Researcher: The target is a YbaB/EbfC DNA-binding family protein from Glycomyces: MFEDPEGYMRDFQGRMAAMVERASSLNEAMATASATAASPDGEVEVTVAVGGSLQELRLTPAIKQMSAQSLAEMIKAVYREAAEDAGRNATGALADVFGEDNDLVRQARARTQGED

The starting minibinder is: PTLRERVLDALERGTLGPSEITNSVAVLIVEQELEGVRELGASPELREQPRRVGLDEIRRVRERVEAADAAAASS

Co-folded model of the target and the binder:
Amino acid sequence: MFEDPEGYMRDFQGRMAAMVERASSLNEAMATASATAASPDGEVEVTVAVGGSLQELRLTPAIKQMSAQSLAEMIKAVYREAAEDAGRNATGALADVFGEDNDLVRQARARTQGED
Amino acid sequence: PTLRERVLDALERGTLGPSEITNSVAVLIVEQELEGVRELGASPELREQPRRVGLDEIRRVRERVEAADAAAASS
Repeated sequence: MFEDPEGYMRDFQGRMAAMVERASSLNEAMATASATAASPDGEVEVTVAVGGSLQELRLTPAIKQMSAQSLAEMIKAVYREAAEDAGRNATGALADVFGEDNDLVRQARARTQGED
Repeated sequence: PTLRERVLDALERGTLGPSEITNSVAVLIVEQELEGVRELGASPELREQPRRVGLDEIRRVRERVEAADAAAASS
């Protein structure tokens, strides 16, 4: 039942214009988001941008006690952790722009906290 | 997988960049709004203008994002 099509369309257009403004804010917030993770003893530290770009890889002299294969696996694990943390930062940016009550925000947070 | 599922997966794993997430969110919002128009019983003719406006706004988001990315790269 479509009782006030002109009023609905005016409201629809207003919501769409607001979306463009919010999209700019979201893009800026996500473009500055990154996350850093480290191995348990600090041998490897990785910084990853939202989207997976490797921004920093830091290694300490402690890696000399590791085989090349063990180090490679550690780097991959720390990278994965940092990338997941960057994704959580991206979800935070989405929440900052659209609110914690937004369905996408709630669903994104539920996925990172596990499901019942 | 649906676009929503791809976006949720990307947020969880950090695999989509800021511009891709922003553009995808805009599409998801427009899709939800257009479903609301159908649920109100709008005829196909009455649904065409909201659809056109929604597509235009997705384009404007893409343009805004591209402009912002270009400005950041040059500063």

Modeller: All structures and binding changes here are computed from predicted interfaces, not measured.

Researcher: What does D9Q+T15N+V37E do to the binder?

Modeller: Predicted affinity decreases sharply, so the starting design remains the parent. In it, D9 forms a salt bridge with target R111, T15 grazes target G51, and V37 rests against target Y8. The mutant cannot be placed reliably on the target. Losing the salt bridge or putting a charge beside an aromatic ring could be costly, but these effects cannot be separated here.

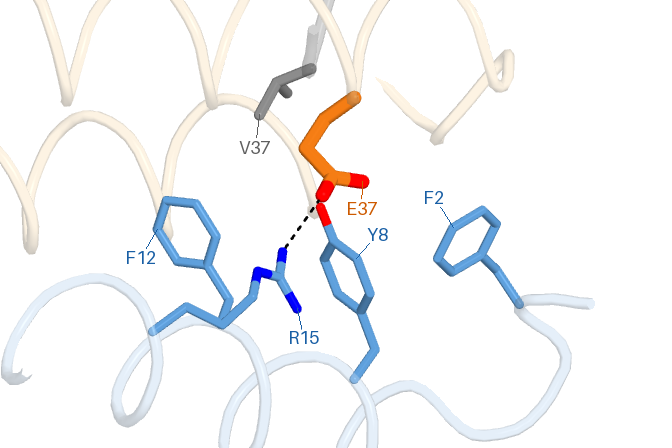
V37E near target F2, Y8, F12 and R15, with the old side chain gray, the new one orange and target residues blue. These views use one predicted model apiece and draw its polar contacts as dashes; the description keeps to bonds found in a majority of the models.

Researcher: And R13M+L46F+E57R?

Modeller: That scores far below the parent. R13 and L46 originally make only glancing contact, whereas E57 lies against target M16 and V20. Arginine may fit that patch poorly, but there is no dependable binding pose to show which mutation is responsible.

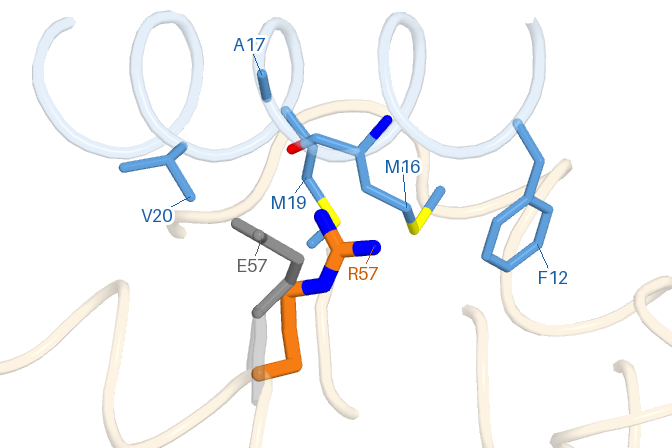
E57R laid onto the parent's pose, with target F12, M16, A17, M19 and V20.

Researcher: What about P18A, in helix 2?

Modeller: Predicted affinity is essentially unchanged, and proline stays. Alanine keeps the contacts with target M30 and A31 but loses target V50, suggesting that the proline ring's extra reach is dispensable.

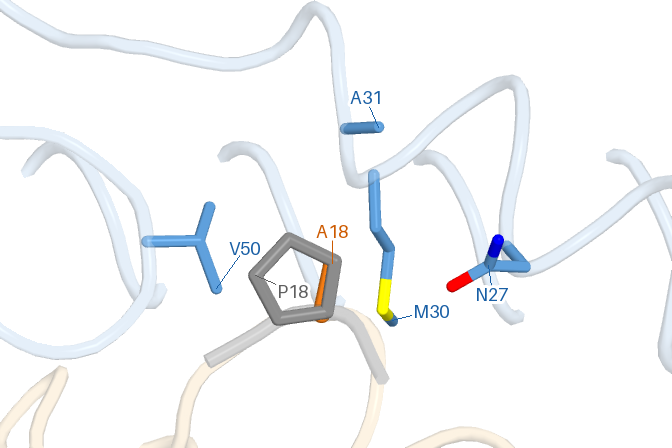
P18A with target N27, M30, A31 and V50.

Researcher: How does V30Y+G36Y fare in the same helix?

Modeller: It is predicted to destabilize the complex severely and is dropped. In the parent, V30 sits against target M19 and G36 has no consistent partner. A tyrosine at 30 might crowd the interface, though the mutant's placement is too uncertain to blame either ring.

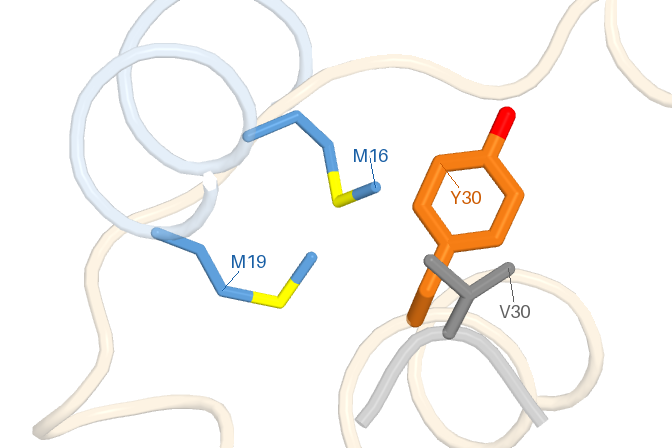
V30Y with target M16 and M19.

Researcher: What happens with R4L+L16K?

Modeller: It scores level with the parent, which is retained. In helix 1, R4 contacts target L104 and hydrogen-bonds to target Q107, while leucine only brushes them. In the loop, K16 preserves the hydrogen bond that L16 makes to target G51. That bond joins the backbones, so it need not depend on a particular side chain.

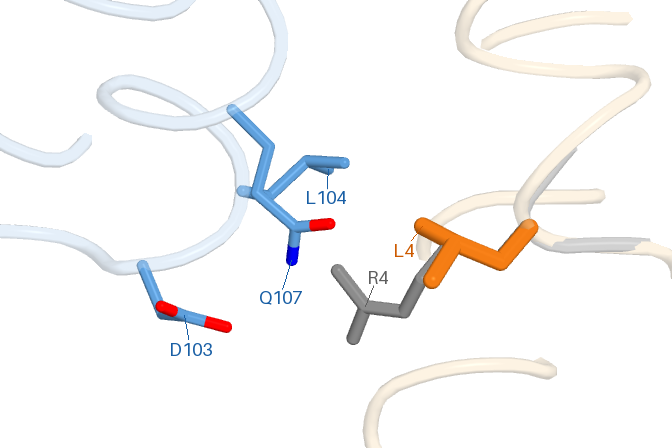
R4L with target D103, L104 and Q107.

Researcher: And L16A alone?

Modeller: Predicted affinity increases, and this mutant becomes the parent. The backbone bond to target G51 survives. Elsewhere, binder E12 gains packing against target R111 and loses target T112, while binder V7 leaves target L104. These shifts do not clearly explain the gain, but the loop appears to need no large side chain here.

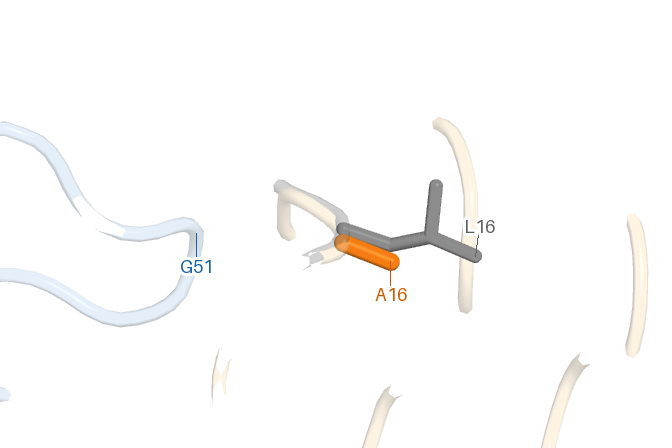
L16A with target G51.

Researcher: What does L40A+P50A+I58L do on that background?

Modeller: It is expected to help, and all three mutations carry forward. In helix 2, A40 keeps target F2 but gives up target Y8. In helix 3, A50 meets target M9 and F12 as proline did, and position 58 still has no regular partner. Binder V7, V37 and L46 gain contact with target L104, F12 and F2, respectively, while binder R4, A26 and L28 lose some packing. Replacing proline could regularize helix 3, and a smaller residue at 40 could let its neighbours settle, but no mutation can be credited alone.

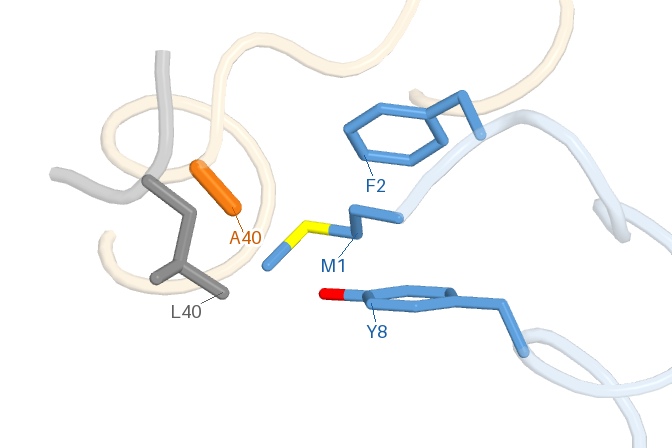
L40A with target M1, F2 and Y8.

Researcher: What about D9Q by itself?

Modeller: Predicted affinity holds steady, so D9 stays. Glutamine gives up the salt bridge and only skims target R111. That charge pair seems expendable, which points to T15N, V37E or the combination for the first mutant's decline, although the parent has since changed.

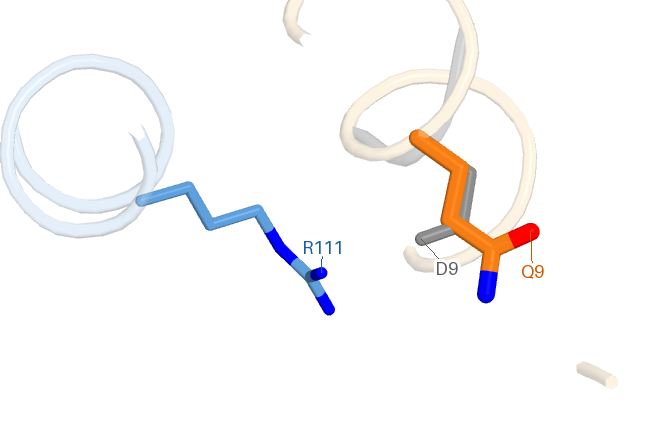
D9Q with target R111.

Researcher: How does L8F+T22N+A42Q compare?

Modeller: It scores far below the parent. There, L8 nestles among target L104, Q107, A108 and R111, T22 meets target A23 and N27, and the loop residue A42 touches target F2. Each replacement is larger, so crowding is plausible, but no trustworthy pose emerges to confirm it.

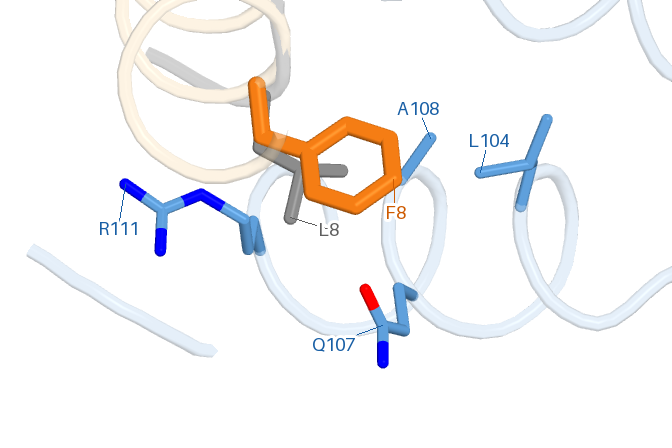
L8F with target L104, Q107, A108 and R111.

Researcher: And T15D+E39R+R64K?

Modeller: No appreciable change in affinity is predicted, and the parent stands. D15 grazes target G51 as threonine did, and position 39 remains without a lasting contact. K64 keeps arginine's packing against target V20 and its salt bridge with target E21, but loses the hydrogen bond to target S24. Either long, positive side chain seems workable in this combination.

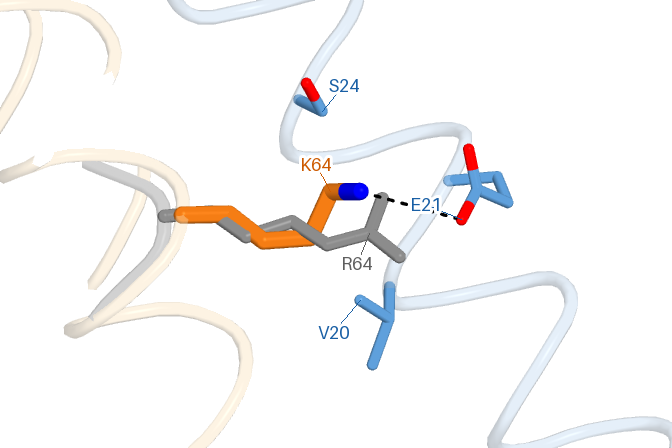
R64K with target V20, E21 and S24.

Researcher: What does E33Y do in helix 2?

Modeller: Predicted affinity decreases steeply, so glutamate is kept. E33 lies against target F12 and M16 and forms a salt bridge with target R15. Tyrosine touches the same residues but cannot supply the negative charge. This single mutation shows that the position matters, probably through charge pairing, though the ring's bulk may also contribute.

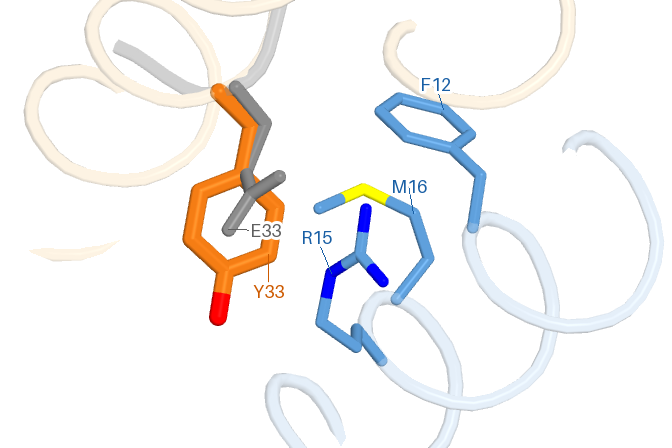
E33Y with target F12, R15 and M16.

Researcher: And L8F on its own?

Modeller: It is expected to hurt, and leucine stays. Phenylalanine still reaches target L104, Q107, A108 and R111, but nearby, binder V7 loses target L104 as binder L28 gains it. The flat ring probably fits this site less well than branched leucine. The decline is smaller than with L8F+T22N+A42Q, suggesting that one or both of the other mutations added to that loss.

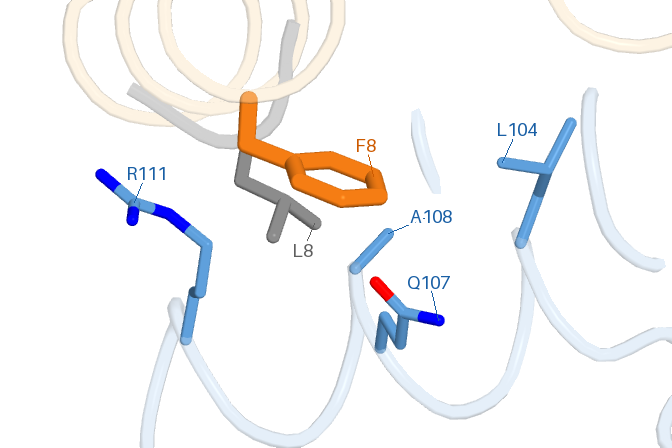
L8F among target L104, Q107, A108 and R111.

Researcher: What about E5D+A42T?

Modeller: The mutant scores about even with the parent and is not adopted. Either acidic residue at 5 makes only marginal contact with target R111. T42 retains target F2 and also reaches target Y8, so an added contact does not necessarily raise predicted affinity.

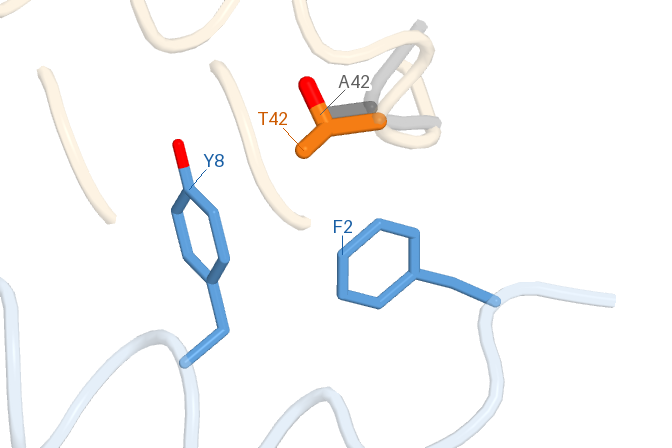
A42T with target F2 and Y8.

Researcher: How does R4T+L8E fare?

Modeller: It is predicted to destabilize the complex greatly and is discarded. T4 loses arginine's light contacts with target D103, L104 and Q107. Of leucine's partners, E8 retains only target Q107. The salt bridge from binder D9 to target R111 also goes, as do the contacts of binder L11 and P18 with target A90 and V50. A charge in leucine's largely nonpolar site is the likelier cause, although L8E is not isolated.

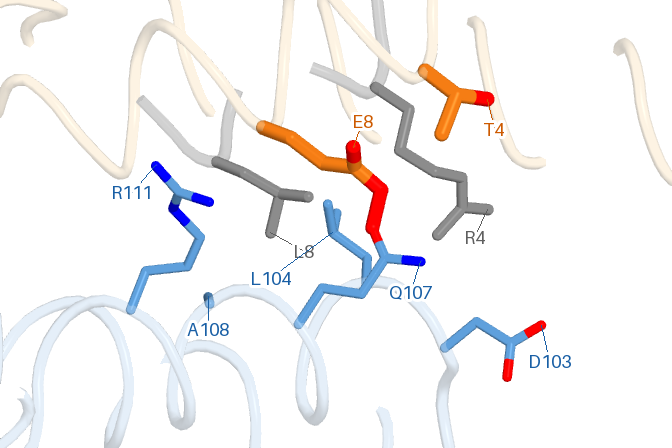
R4T+L8E with target D103, L104, Q107, A108 and R111.

Researcher: And I21Q+E57I?

Modeller: Predicted affinity stays about the same, leaving the parent in place. Q21 maintains isoleucine's contact with target M30, while I57 keeps target M16 and V20 and adds target M19. Position 57 apparently does not require a negative charge. Both mutations could be neutral, or a gain at one could mask a loss at the other.

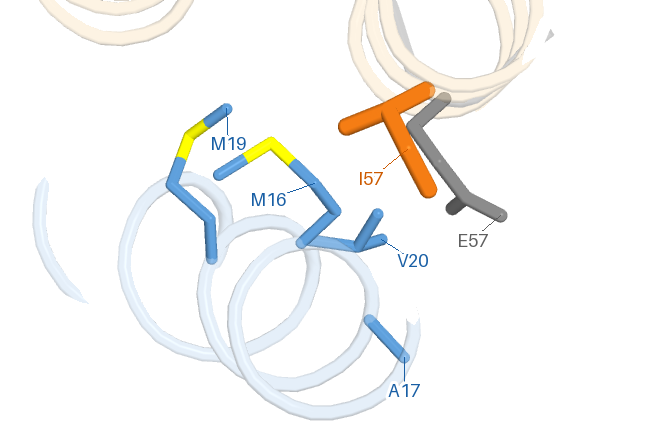
E57I with target M16, A17, M19 and V20.

Researcher: What happens with D9Q+R13K?

Modeller: It is expected neither to help nor to hurt, and is not carried forward. Q9 again loses the salt bridge to target R111, but binder E5 now forms one. K13 pairs with target E84, which arginine only brushed. These charge pairs seem to rearrange with little net effect, perhaps because water competes for them.

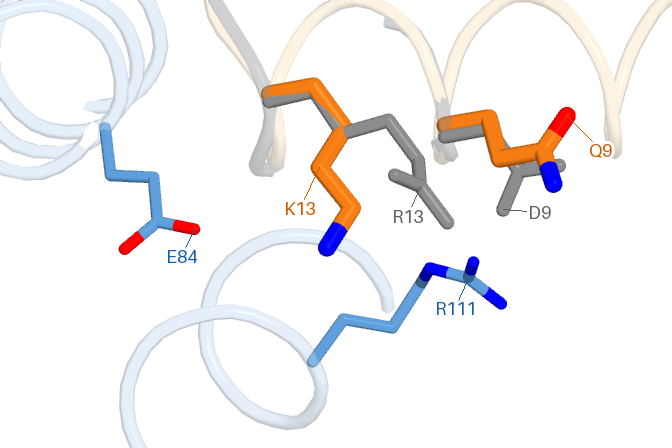
D9Q+R13K with target E84 and R111.

Researcher: What about V7T+G41Y?

Modeller: That scores below the parent and is set aside. The more polar T7 loses valine's contact with target L104. In the loop, G41 hardly reaches target F2, whereas Y41 rests against target P5 and Y8. However, binder A42 and L46 both lose target F2. The cost could come from lost nonpolar packing at 7, a reshaped loop, or both.

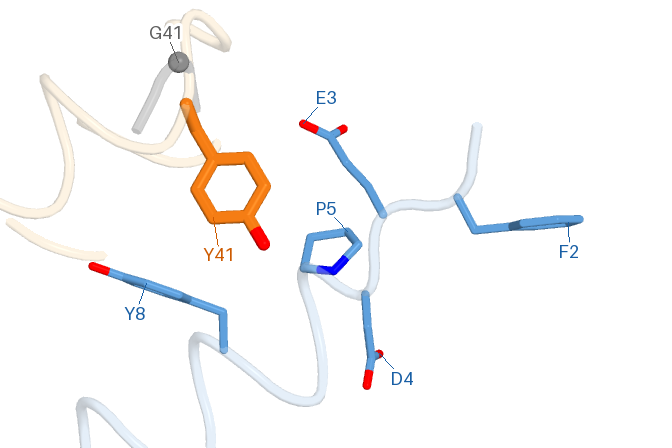
G41Y with target F2, P5 and Y8.

Researcher: And T15D+D56R?

Modeller: Predicted affinity increases, making this the new parent. D15 still only grazes target G51, and neither residue at 56 engages the target consistently. Elsewhere, binder R4 gains a hydrogen bond to target Q107 and binder L34 gains contact with target F12. The mutated residues' own contacts do not explain the result. T15D also appeared in a neutral mutant, which hints at D56R or the pairing, possibly through electrostatics within the binder, but neither is isolated.

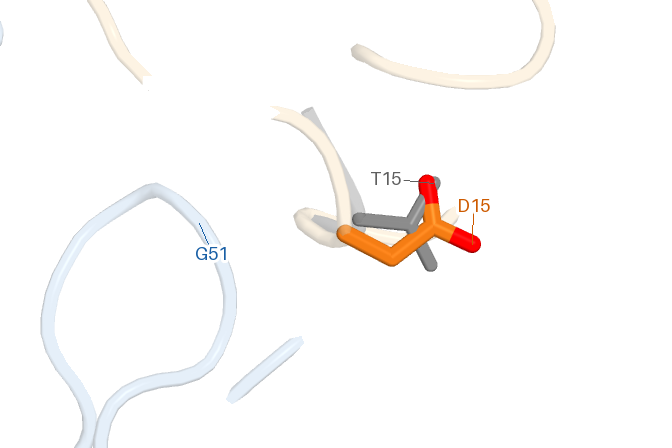
T15D with target G51.

Researcher: Which design is best overall?

Modeller: The one carrying T15D+L16A+L40A+P50A+D56R+I58L, which scores far above the start and has a confidently predicted interface. Its sequence is: PTLRERVLDALERGDAGPSEITNSVAVLIVEQELEGVREAGASPELREQARRVGLRELRRVRERVEAADAAAASS

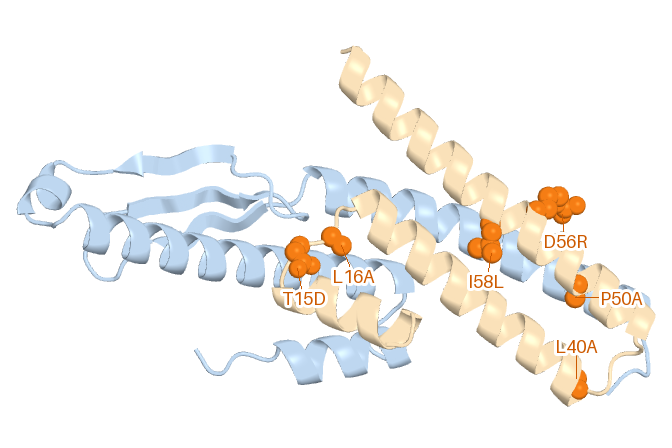
The whole final complex, with the target pale blue, the binder pale orange and side chains that differ from the start as orange spheres.

Researcher: What does this target want from a binder?

Modeller: The predictions favor a broad, mostly nonpolar interface across three helices. In helix 1, V7 and L8 cover the area around target L104, with leucine preferred at 8. In helix 2, P18 and I21 meet target M30, V25 and I29 meet target F98, and L34 and V37 meet target F12. Binder A40, A42 and L46 gather around target F2, while A50, V53, E57 and V61 follow the target helix from M9 to A23.

Among polar contacts, glutamate at binder 33, facing target R15, has the clearest support. Binder 64 pairs a positive charge with target E21, and the backbone of binder G14 bonds to target G51 and G52. The salt bridge from binder D9 appears optional.

The predictions also favor alanine at binder 16 and, as groups, L40A+P50A+I58L and T15D+D56R. They argue against phenylalanine at 8 and tyrosine at 33. With less certainty, because the mutations came in combinations, they disfavor glutamate at 8 or 37, arginine at 57, threonine at 7, and tyrosine at 30, 36 or 41. The modelled gains come with trimmed side chains and changes outside the main contacts, while every mutant that adds an aromatic ring scores below its parent.